A minibinder against a DUF365 domain-containing protein

A lysine stands out at this site on the DUF365 domain-containing protein: it sits on a strand, while the rest of the binding surface is made of helices and loops. The binder is a 63-residue miniprotein with three helices. None of these designs has been made or tested, so every structure and every effect on binding is a prediction.

Target sequence: MSGEVAGVIFPVPKHLVDRLLVEKRNVFVKYVGRNGLSRLSIKHRVLFYASEASKEIVGEGTIAEIGLLTPREVLQKYGKQVFLNEIELGEYIHLQPNRDSSKKLLVLVLTKIKRYTKPKFFEKPISMSGLYLSKENYRKLLNQN

Starting binder sequence: MTEEQLEELRELLREEARINTGPNREHDFLDLVFYYLAGKGASSEEIKKYSQYFPDQRPDFYQ

Folding the sequences together gives this model.
Amino acid sequence: MSGEVAGVIFPVPKHLVDRLLVEKRNVFVKYVGRNGLSRLSIKHRVLFYASEASKEIVGEGTIAEIGLLTPREVLQKYGKQVFLNEIELGEYIHLQPNRDSSKKLLVLVLTKIKRYTKPKFFEKPISMSGLYLSKENYRKLLNQN
Amino acid sequence: MTEEQLEELRELLREEARINTGPNREHDFLDLVFYYLAGKGASSEEIKKYSQYFPDQRPDFYQ
């Protein structure tokens, strides 16, 4: 059994992660599968893996709110706080299999967002499904450098 | 999109295909393509164009 969950690592391209880290767009959304990421809760960490060239973890945020909301509910509740603008969210929805406006997104409202002074290396490859991070592995990651 | 950006995206998709065997793989490929293109400021037309290579047609995209 893996240890107690401390959070999740997600691959996010640098320009999108900059929206979260710099531009005060603190609401992350993603379609997940059935029961996807059901072990996440408030106070868990989301670590951003820059998926482009470096394959490094560049920062984190802390989950302040978590939910499953339709795209319409997301726009109504969070508006411009979402890291995707309305046009981009529309494109995202239409790209997915079984494109249905009633299908719910995982919504993570992040706080205590910070960029690490030095990026962290993570030895395992990380898919777009995300990777749960145990408390032990989170501490090991933070103790790099 | 430049040829270097397209090759970067192809490499990311190859790695995703190697490591992702879960039931949401199709969604995850679309997420990868979308996040990359949106992050690079791609137009709606470019997003539609490159996203059509996904999953049932992905062999072309991996080359």

The lysine is the target's K30, and it forms salt bridges with D28 and D31 on the binder's second helix. That helix also lays L32 against target M128, F34 against a patch around Y92, and Y35 among P13, L16, F83 and M128. The binder's first helix meets the target loop from P125 to M128, and its third helix rests on target L95. Each trial mutates the running best, initially this starting design, and is compared with it.

Trial 1. The mutation L12->H, in the binder's first helix, leaves computed binding about where it was. The leucine only grazes target S51, and the more polar histidine finds no lasting partner. Elsewhere, binder H27 loses its hydrogen bond to target K103. Position 12 appears too peripheral for this exchange to matter, and the starting design remains the running best.

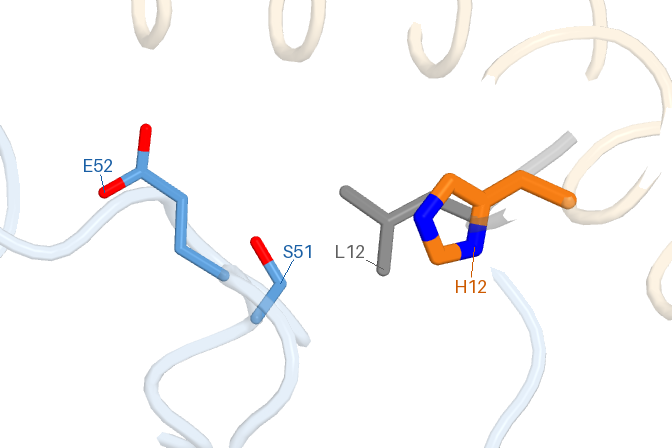
L12->H near target S51 and E52, with the old side chain in gray, the new one in orange and the target's residues in blue. Only one of the repeated predictions is pictured each time, with dashes for its possible hydrogen bonds; the text follows the consensus of the predictions, so the two can differ.

Trial 2. With E26->D, early in the second helix, the design scores about level with the running best. The glutamate lies against target P97, whereas aspartate, with the same charge and one methylene fewer, makes no steady contact. The hydrogen bond from binder H27 to target K103 disappears again. Neither interaction seems to contribute much, and the mutation is not kept.

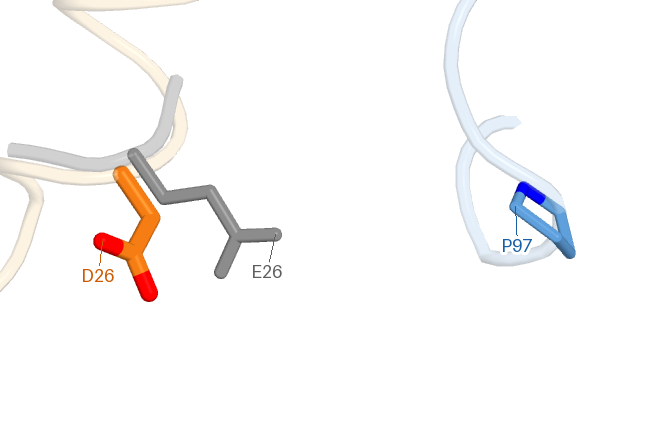
E26->D beside target P97.

Trial 3. H27->Q in the second helix and S44->A in the third are made together, and the modelled interface improves. The histidine donates or accepts hydrogen bonds with target Q96 and K103; the glutamine keeps the bond to Q96 and settles against Y31. At position 44, a hydrogen bond to target E91 gives way to simple packing on the same residue. Binder N24 also gains contact with target V32, and A38 with E88, while E26 leaves P97. A flexible amide may suit this loop-lined part of the site better than a ring does, but the credit cannot be divided between the mutations. Both enter the running best.

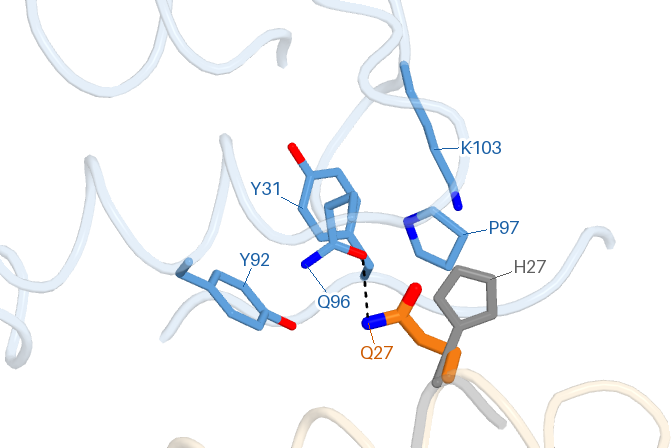
H27->Q among target Y31, Y92, Q96, P97 and K103.

Trial 4. Computed binding goes down with N20->E, in the loop after the binder's first helix. The asparagine rests against target S127. The longer, charged glutamate hydrogen-bonds to S127 and S129, and binder D28 gains a hydrogen bond to S129, but binder N24 loses its contacts with target V32 and G33. One possible reading is that a larger side chain fits this junction poorly. Hydrogen bonds to exposed serines may also bring little, since they replace bonds to water. N20 stays.

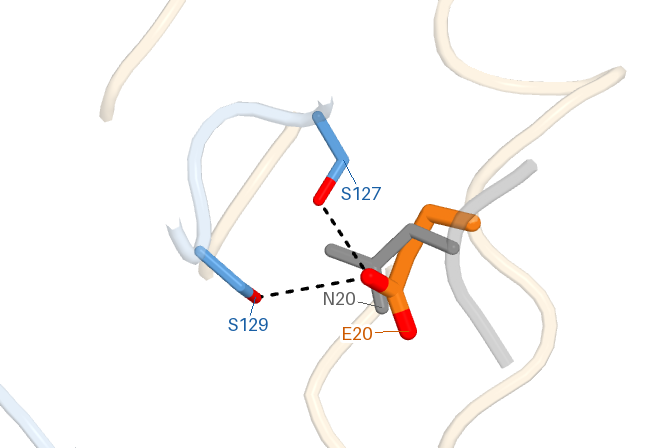
N20->E with target S127 and S129.

Trial 5. D28->N, in the second helix, makes the design less likely to bind, by the model. The aspartate pairs with target K30 and lies against M128 and S129. Asparagine has nearly the same shape but no charge: it still touches M128 and forms hydrogen bonds to S127 and S129, yet the salt bridge is gone. Binder N20 also leaves target S127, and N24 loosens from V32 and G33. The likeliest inference is that neutral hydrogen bonds cannot replace the charge pair with the lysine. The aspartate is retained.

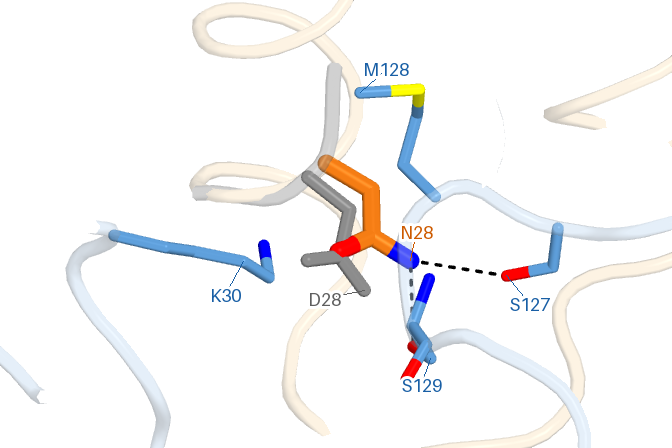
D28->N with target K30, S127, M128 and S129.

Trial 6. The design carrying P55->Y, in the third helix, scores above the running best. The proline has no regular contact with the target, while the tyrosine reaches target P97. Binder Q27 comes to lie against target Q96, and A38 loses touch with E88. Aromatic rings often pack well on proline, but the mutation also frees the binder's backbone from the constraint of its own proline and restores an amide hydrogen. The gain could therefore come from the backbone, and this trial alone cannot assign it to the new contact. Y55 is carried forward.

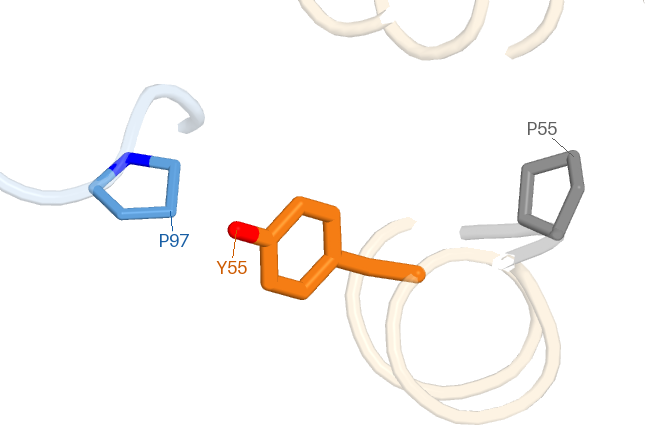
P55->Y beside target P97, with the old binder laid onto the new pose.

Trial 7. Q27->E is combined with Y55->F, and the modelled interface neither improves nor deteriorates appreciably. The glutamine touches target Y31 and Q96 and hydrogen-bonds to Q96 and R99. The glutamate stays on Q96, adds a hydrogen bond to N98 and forms salt bridges with R99 and K103, but leaves Y31. The phenylalanine does not hold the tyrosine's contact with target P97. Binder L30 gains target L95, while N24 slips from V32 and G33, and D28 from S129. Gains and losses may cancel, or each may be small. Neither mutation is adopted.

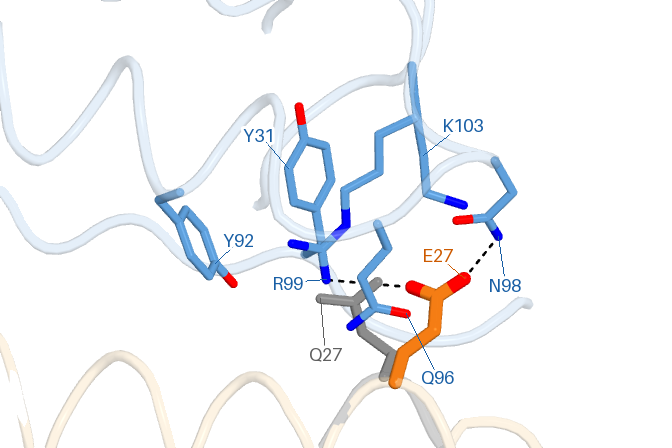
Q27->E among target Y31, Y92, Q96, N98, R99 and K103.

Trial 8. The modelled interface deteriorates with D28->S. The short, neutral serine only brushes target S127, M128 and S129, and gives up the aspartate's salt bridge to K30. Binder E16 and N20 form new hydrogen bonds to the serines of that target loop, while N24 lifts off V32 and G33 and Q27 no longer packs against Q96. Asparagine and serine differ in size, yet both lack the charge and both lower predicted binding, which points to the carboxylate as the useful feature. D28 remains.

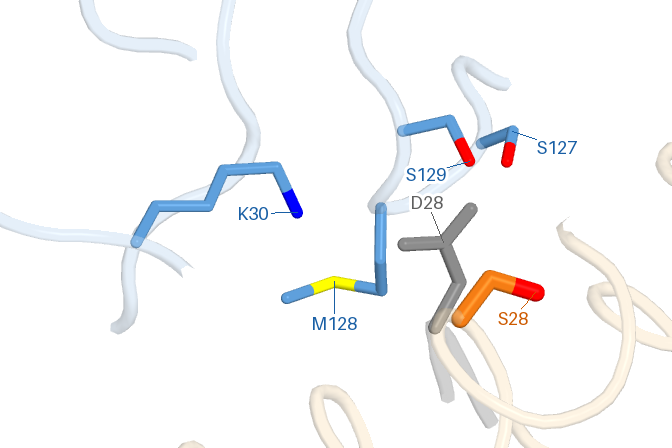
D28->S with target K30, S127, M128 and S129.

Trial 9. Made alone, Q27->E leaves the design about as likely to bind as before, by the model. As in trial 7, the glutamate trades the glutamine's contact with target Y31 for a hydrogen bond to N98 and salt bridges to R99 and K103. The same shifts follow at binder N24, D28 and L30, so they do not depend on the phenylalanine. Charge pairs with long, mobile side chains may barely repay the cost of shedding water and restricting motion. The running best keeps Q27.

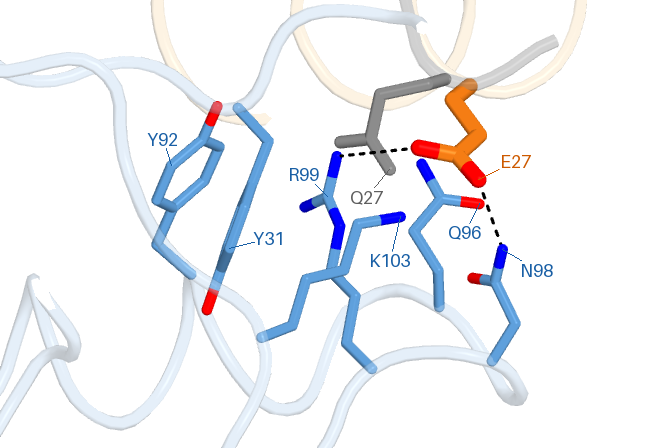
Q27->E as a single mutation, with target Y31, Y92, Q96, N98, R99 and K103.

Trial 10. Y55->A makes no clear difference to computed binding. Alanine cannot reach target P97 as the tyrosine does. Elsewhere in the third helix, binder I47 touches target E91 and K48 forms a salt bridge with it, while N24 loses V32 and G33 and Q27 loses Y31. The ring is evidently dispensable in the model. The gain in trial 6 may owe more to removing proline than to adding tyrosine, although the new contacts with E91 could be compensating here. Y55 is left in place.

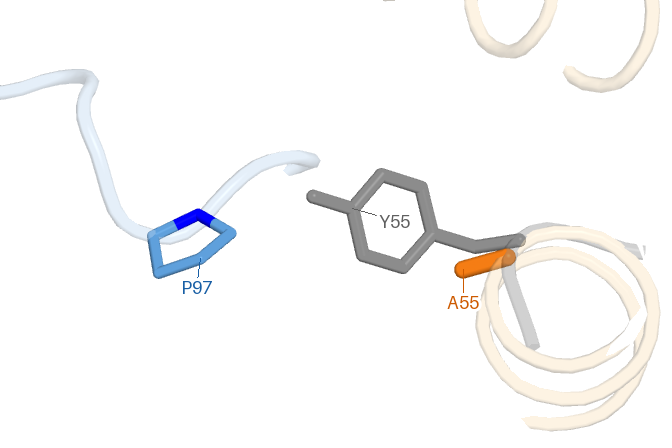
Y55->A beside target P97.

Trial 11. After L32->M, in the second helix, the design scores much the same as the running best. Leucine and methionine both lie against target M128. Binder K48 gains a salt bridge to target E91, and binder S51 loses contact with L95. The target's methionine offers a pliable, nonpolar surface that seems to accept a branched or an unbranched partner of this size. The leucine stays.

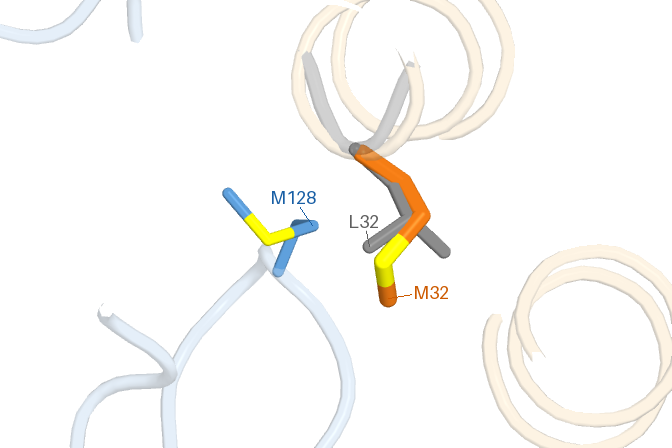
L32->M against target M128.

Trial 12. N20->Y scores below the running best. The tyrosine extends the asparagine's contact with target S127 to S129, and binder K48 pairs with target E91. However, binder N24 loses its hold on target V32 and G33, and F34 parts from L95. An acid and an aromatic have now both lowered predicted binding at position 20, and their shared extra length suggests that space is limited. The disturbance at N24 is not a sufficient explanation, since it also occurs in trials with no clear change. N20 is kept.

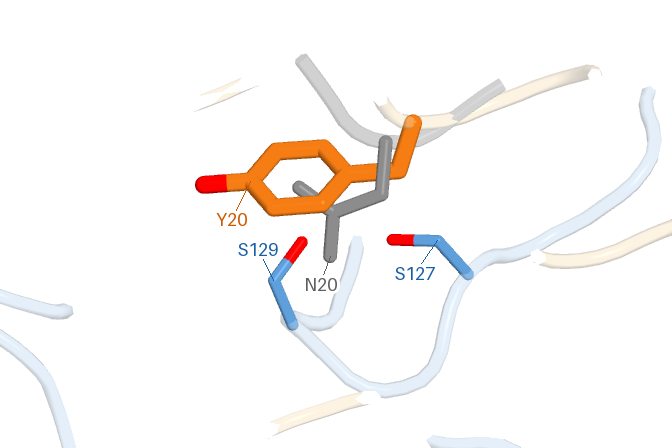
N20->Y with target S127 and S129.

Trial 13. With A38->K, late in the second helix, computed binding goes up sharply. The alanine makes only glancing contact with target L16, R19 and E88, whereas the lysine reaches E91 and forms a salt bridge. The neighbourhood adjusts as well: binder F34 moves from target L84 and E88 toward Q96, L30 meets R99, and Q27 gives up packing on Q96 while gaining a backbone hydrogen bond to R99. A long, positive side chain plausibly complements this acidic stretch of target helix. Since binder K48 pairs with E91 in other trials without a net gain, the placement of the charge and the accompanying adjustments probably matter too. K38 joins the running best.

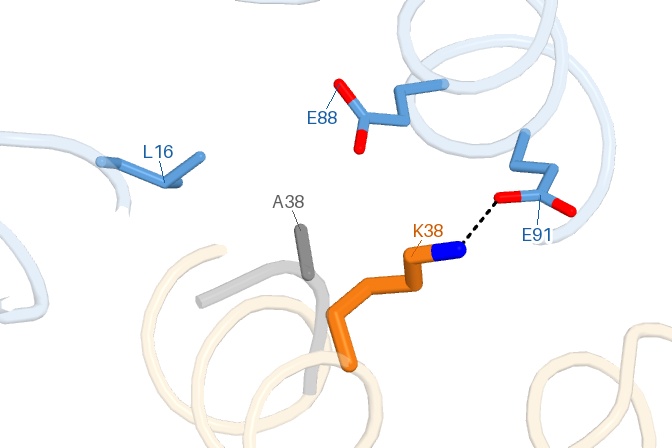
A38->K with target L16, E88 and E91.

Trial 14. The modelled interface is of much the same quality with P23->D, in the loop before the second helix. The proline has no lasting target partner; the aspartate touches target G33 and hydrogen-bonds to the backbone of N35. Meanwhile binder N24 loses its hydrogen bond to G33, Q27 leaves Y31, and L30 leaves R99. The binder seems to exchange one set of modest contacts for another, and the mutation is set aside.

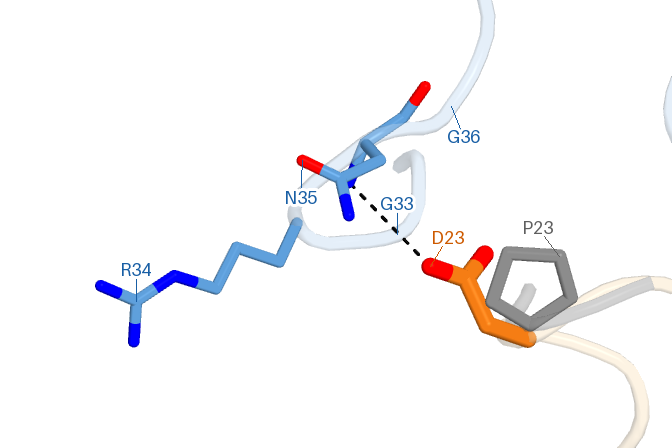
P23->D beside target G33, R34, N35 and G36.

Trial 15. Computed binding holds roughly steady when Y55->F is made on its own. In this background the phenylalanine keeps the tyrosine's contact with target P97 and also touches N98. The hydroxyl appears unnecessary, which agrees with the tolerance of alanine at this position. The running best is unchanged.

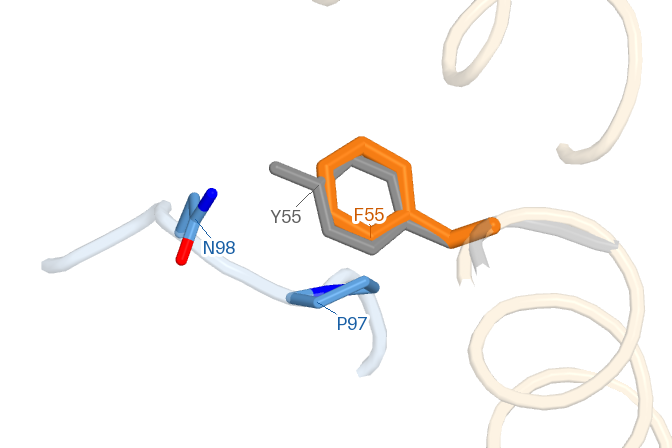
Y55->F with target P97 and N98.

Trial 16. I47->E, in the third helix, makes the design far less likely to bind, by the model. The isoleucine rests on target L95. The glutamate abandons that nonpolar contact and brings a negative charge close to target E91. Binder F34 gains contact with target L84 and L95, and Q27 with Q96, but Q27 loses its hydrogen bonds to R99, and N24 its bond to G33. Repulsion beside the partner of binder K38 and the loss of hydrophobic packing probably both contribute, though this mutation cannot separate them. I47 is retained.

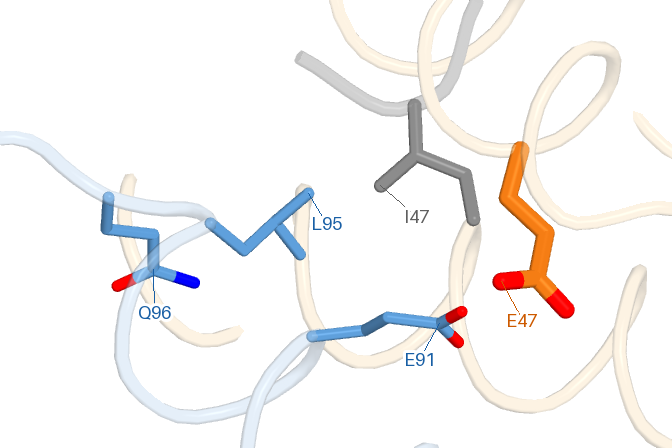
I47->E with target E91, L95 and Q96.

Trial 17. The design with E15->D, in the first helix, scores about even with the running best. The glutamate just skims target P125, and the shorter aspartate makes no regular contact. Binder N24 loses a hydrogen bond to the backbone of target Y31, with no evident cost. Like position 12, this position seems to lie at the margin of the interface, and the mutation is not taken up.

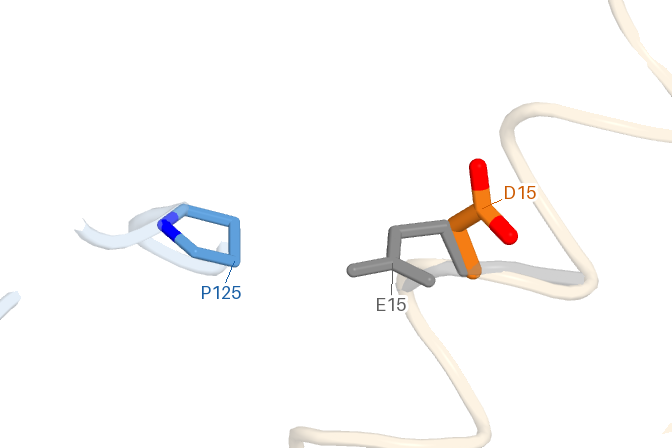
E15->D near target P125.

The best design overall is the one from trial 13, carrying H27->Q, S44->A, P55->Y and A38->K. It scores far above the starting design, and its interface is predicted with confidence.

Final binder sequence: MTEEQLEELRELLREEARINTGPNREQDFLDLVFYYLKGKGASAEEIKKYSQYFYDQRPDFYQ

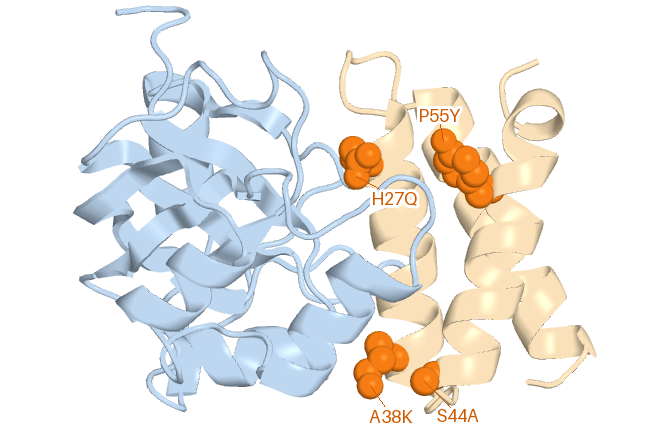
The whole final complex, with the target in pale blue, the binder in pale orange and the side chains that differ from the start as orange spheres.

For this target, the predictions favor a binder whose second helix carries well-placed charges of both signs: aspartate at position 28 for target K30, and lysine at 38 for target E91. Binder D31 pairs with target K30 and R99 in the final model, F34 lies against E91, Y92 and Q96, and Y35 against P13, L16 and M128, although no trial tests these three binder positions. Nonpolar side chains suit position 47, where isoleucine meets target L95, and position 32, where leucine or methionine meets M128.

The predictions also favor keeping the compact asparagine at position 20, beside target S127. Glutamine and glutamate serve about equally at 27, near target R99, and alanine at 44 is supported only together with the mutation at 27. Tyrosine at 55 is preferred to proline, but phenylalanine or alanine does about as well as tyrosine. The changes to avoid are neutralizing position 28, enlarging position 20 and, above all, putting an acid at 47, next to target E91.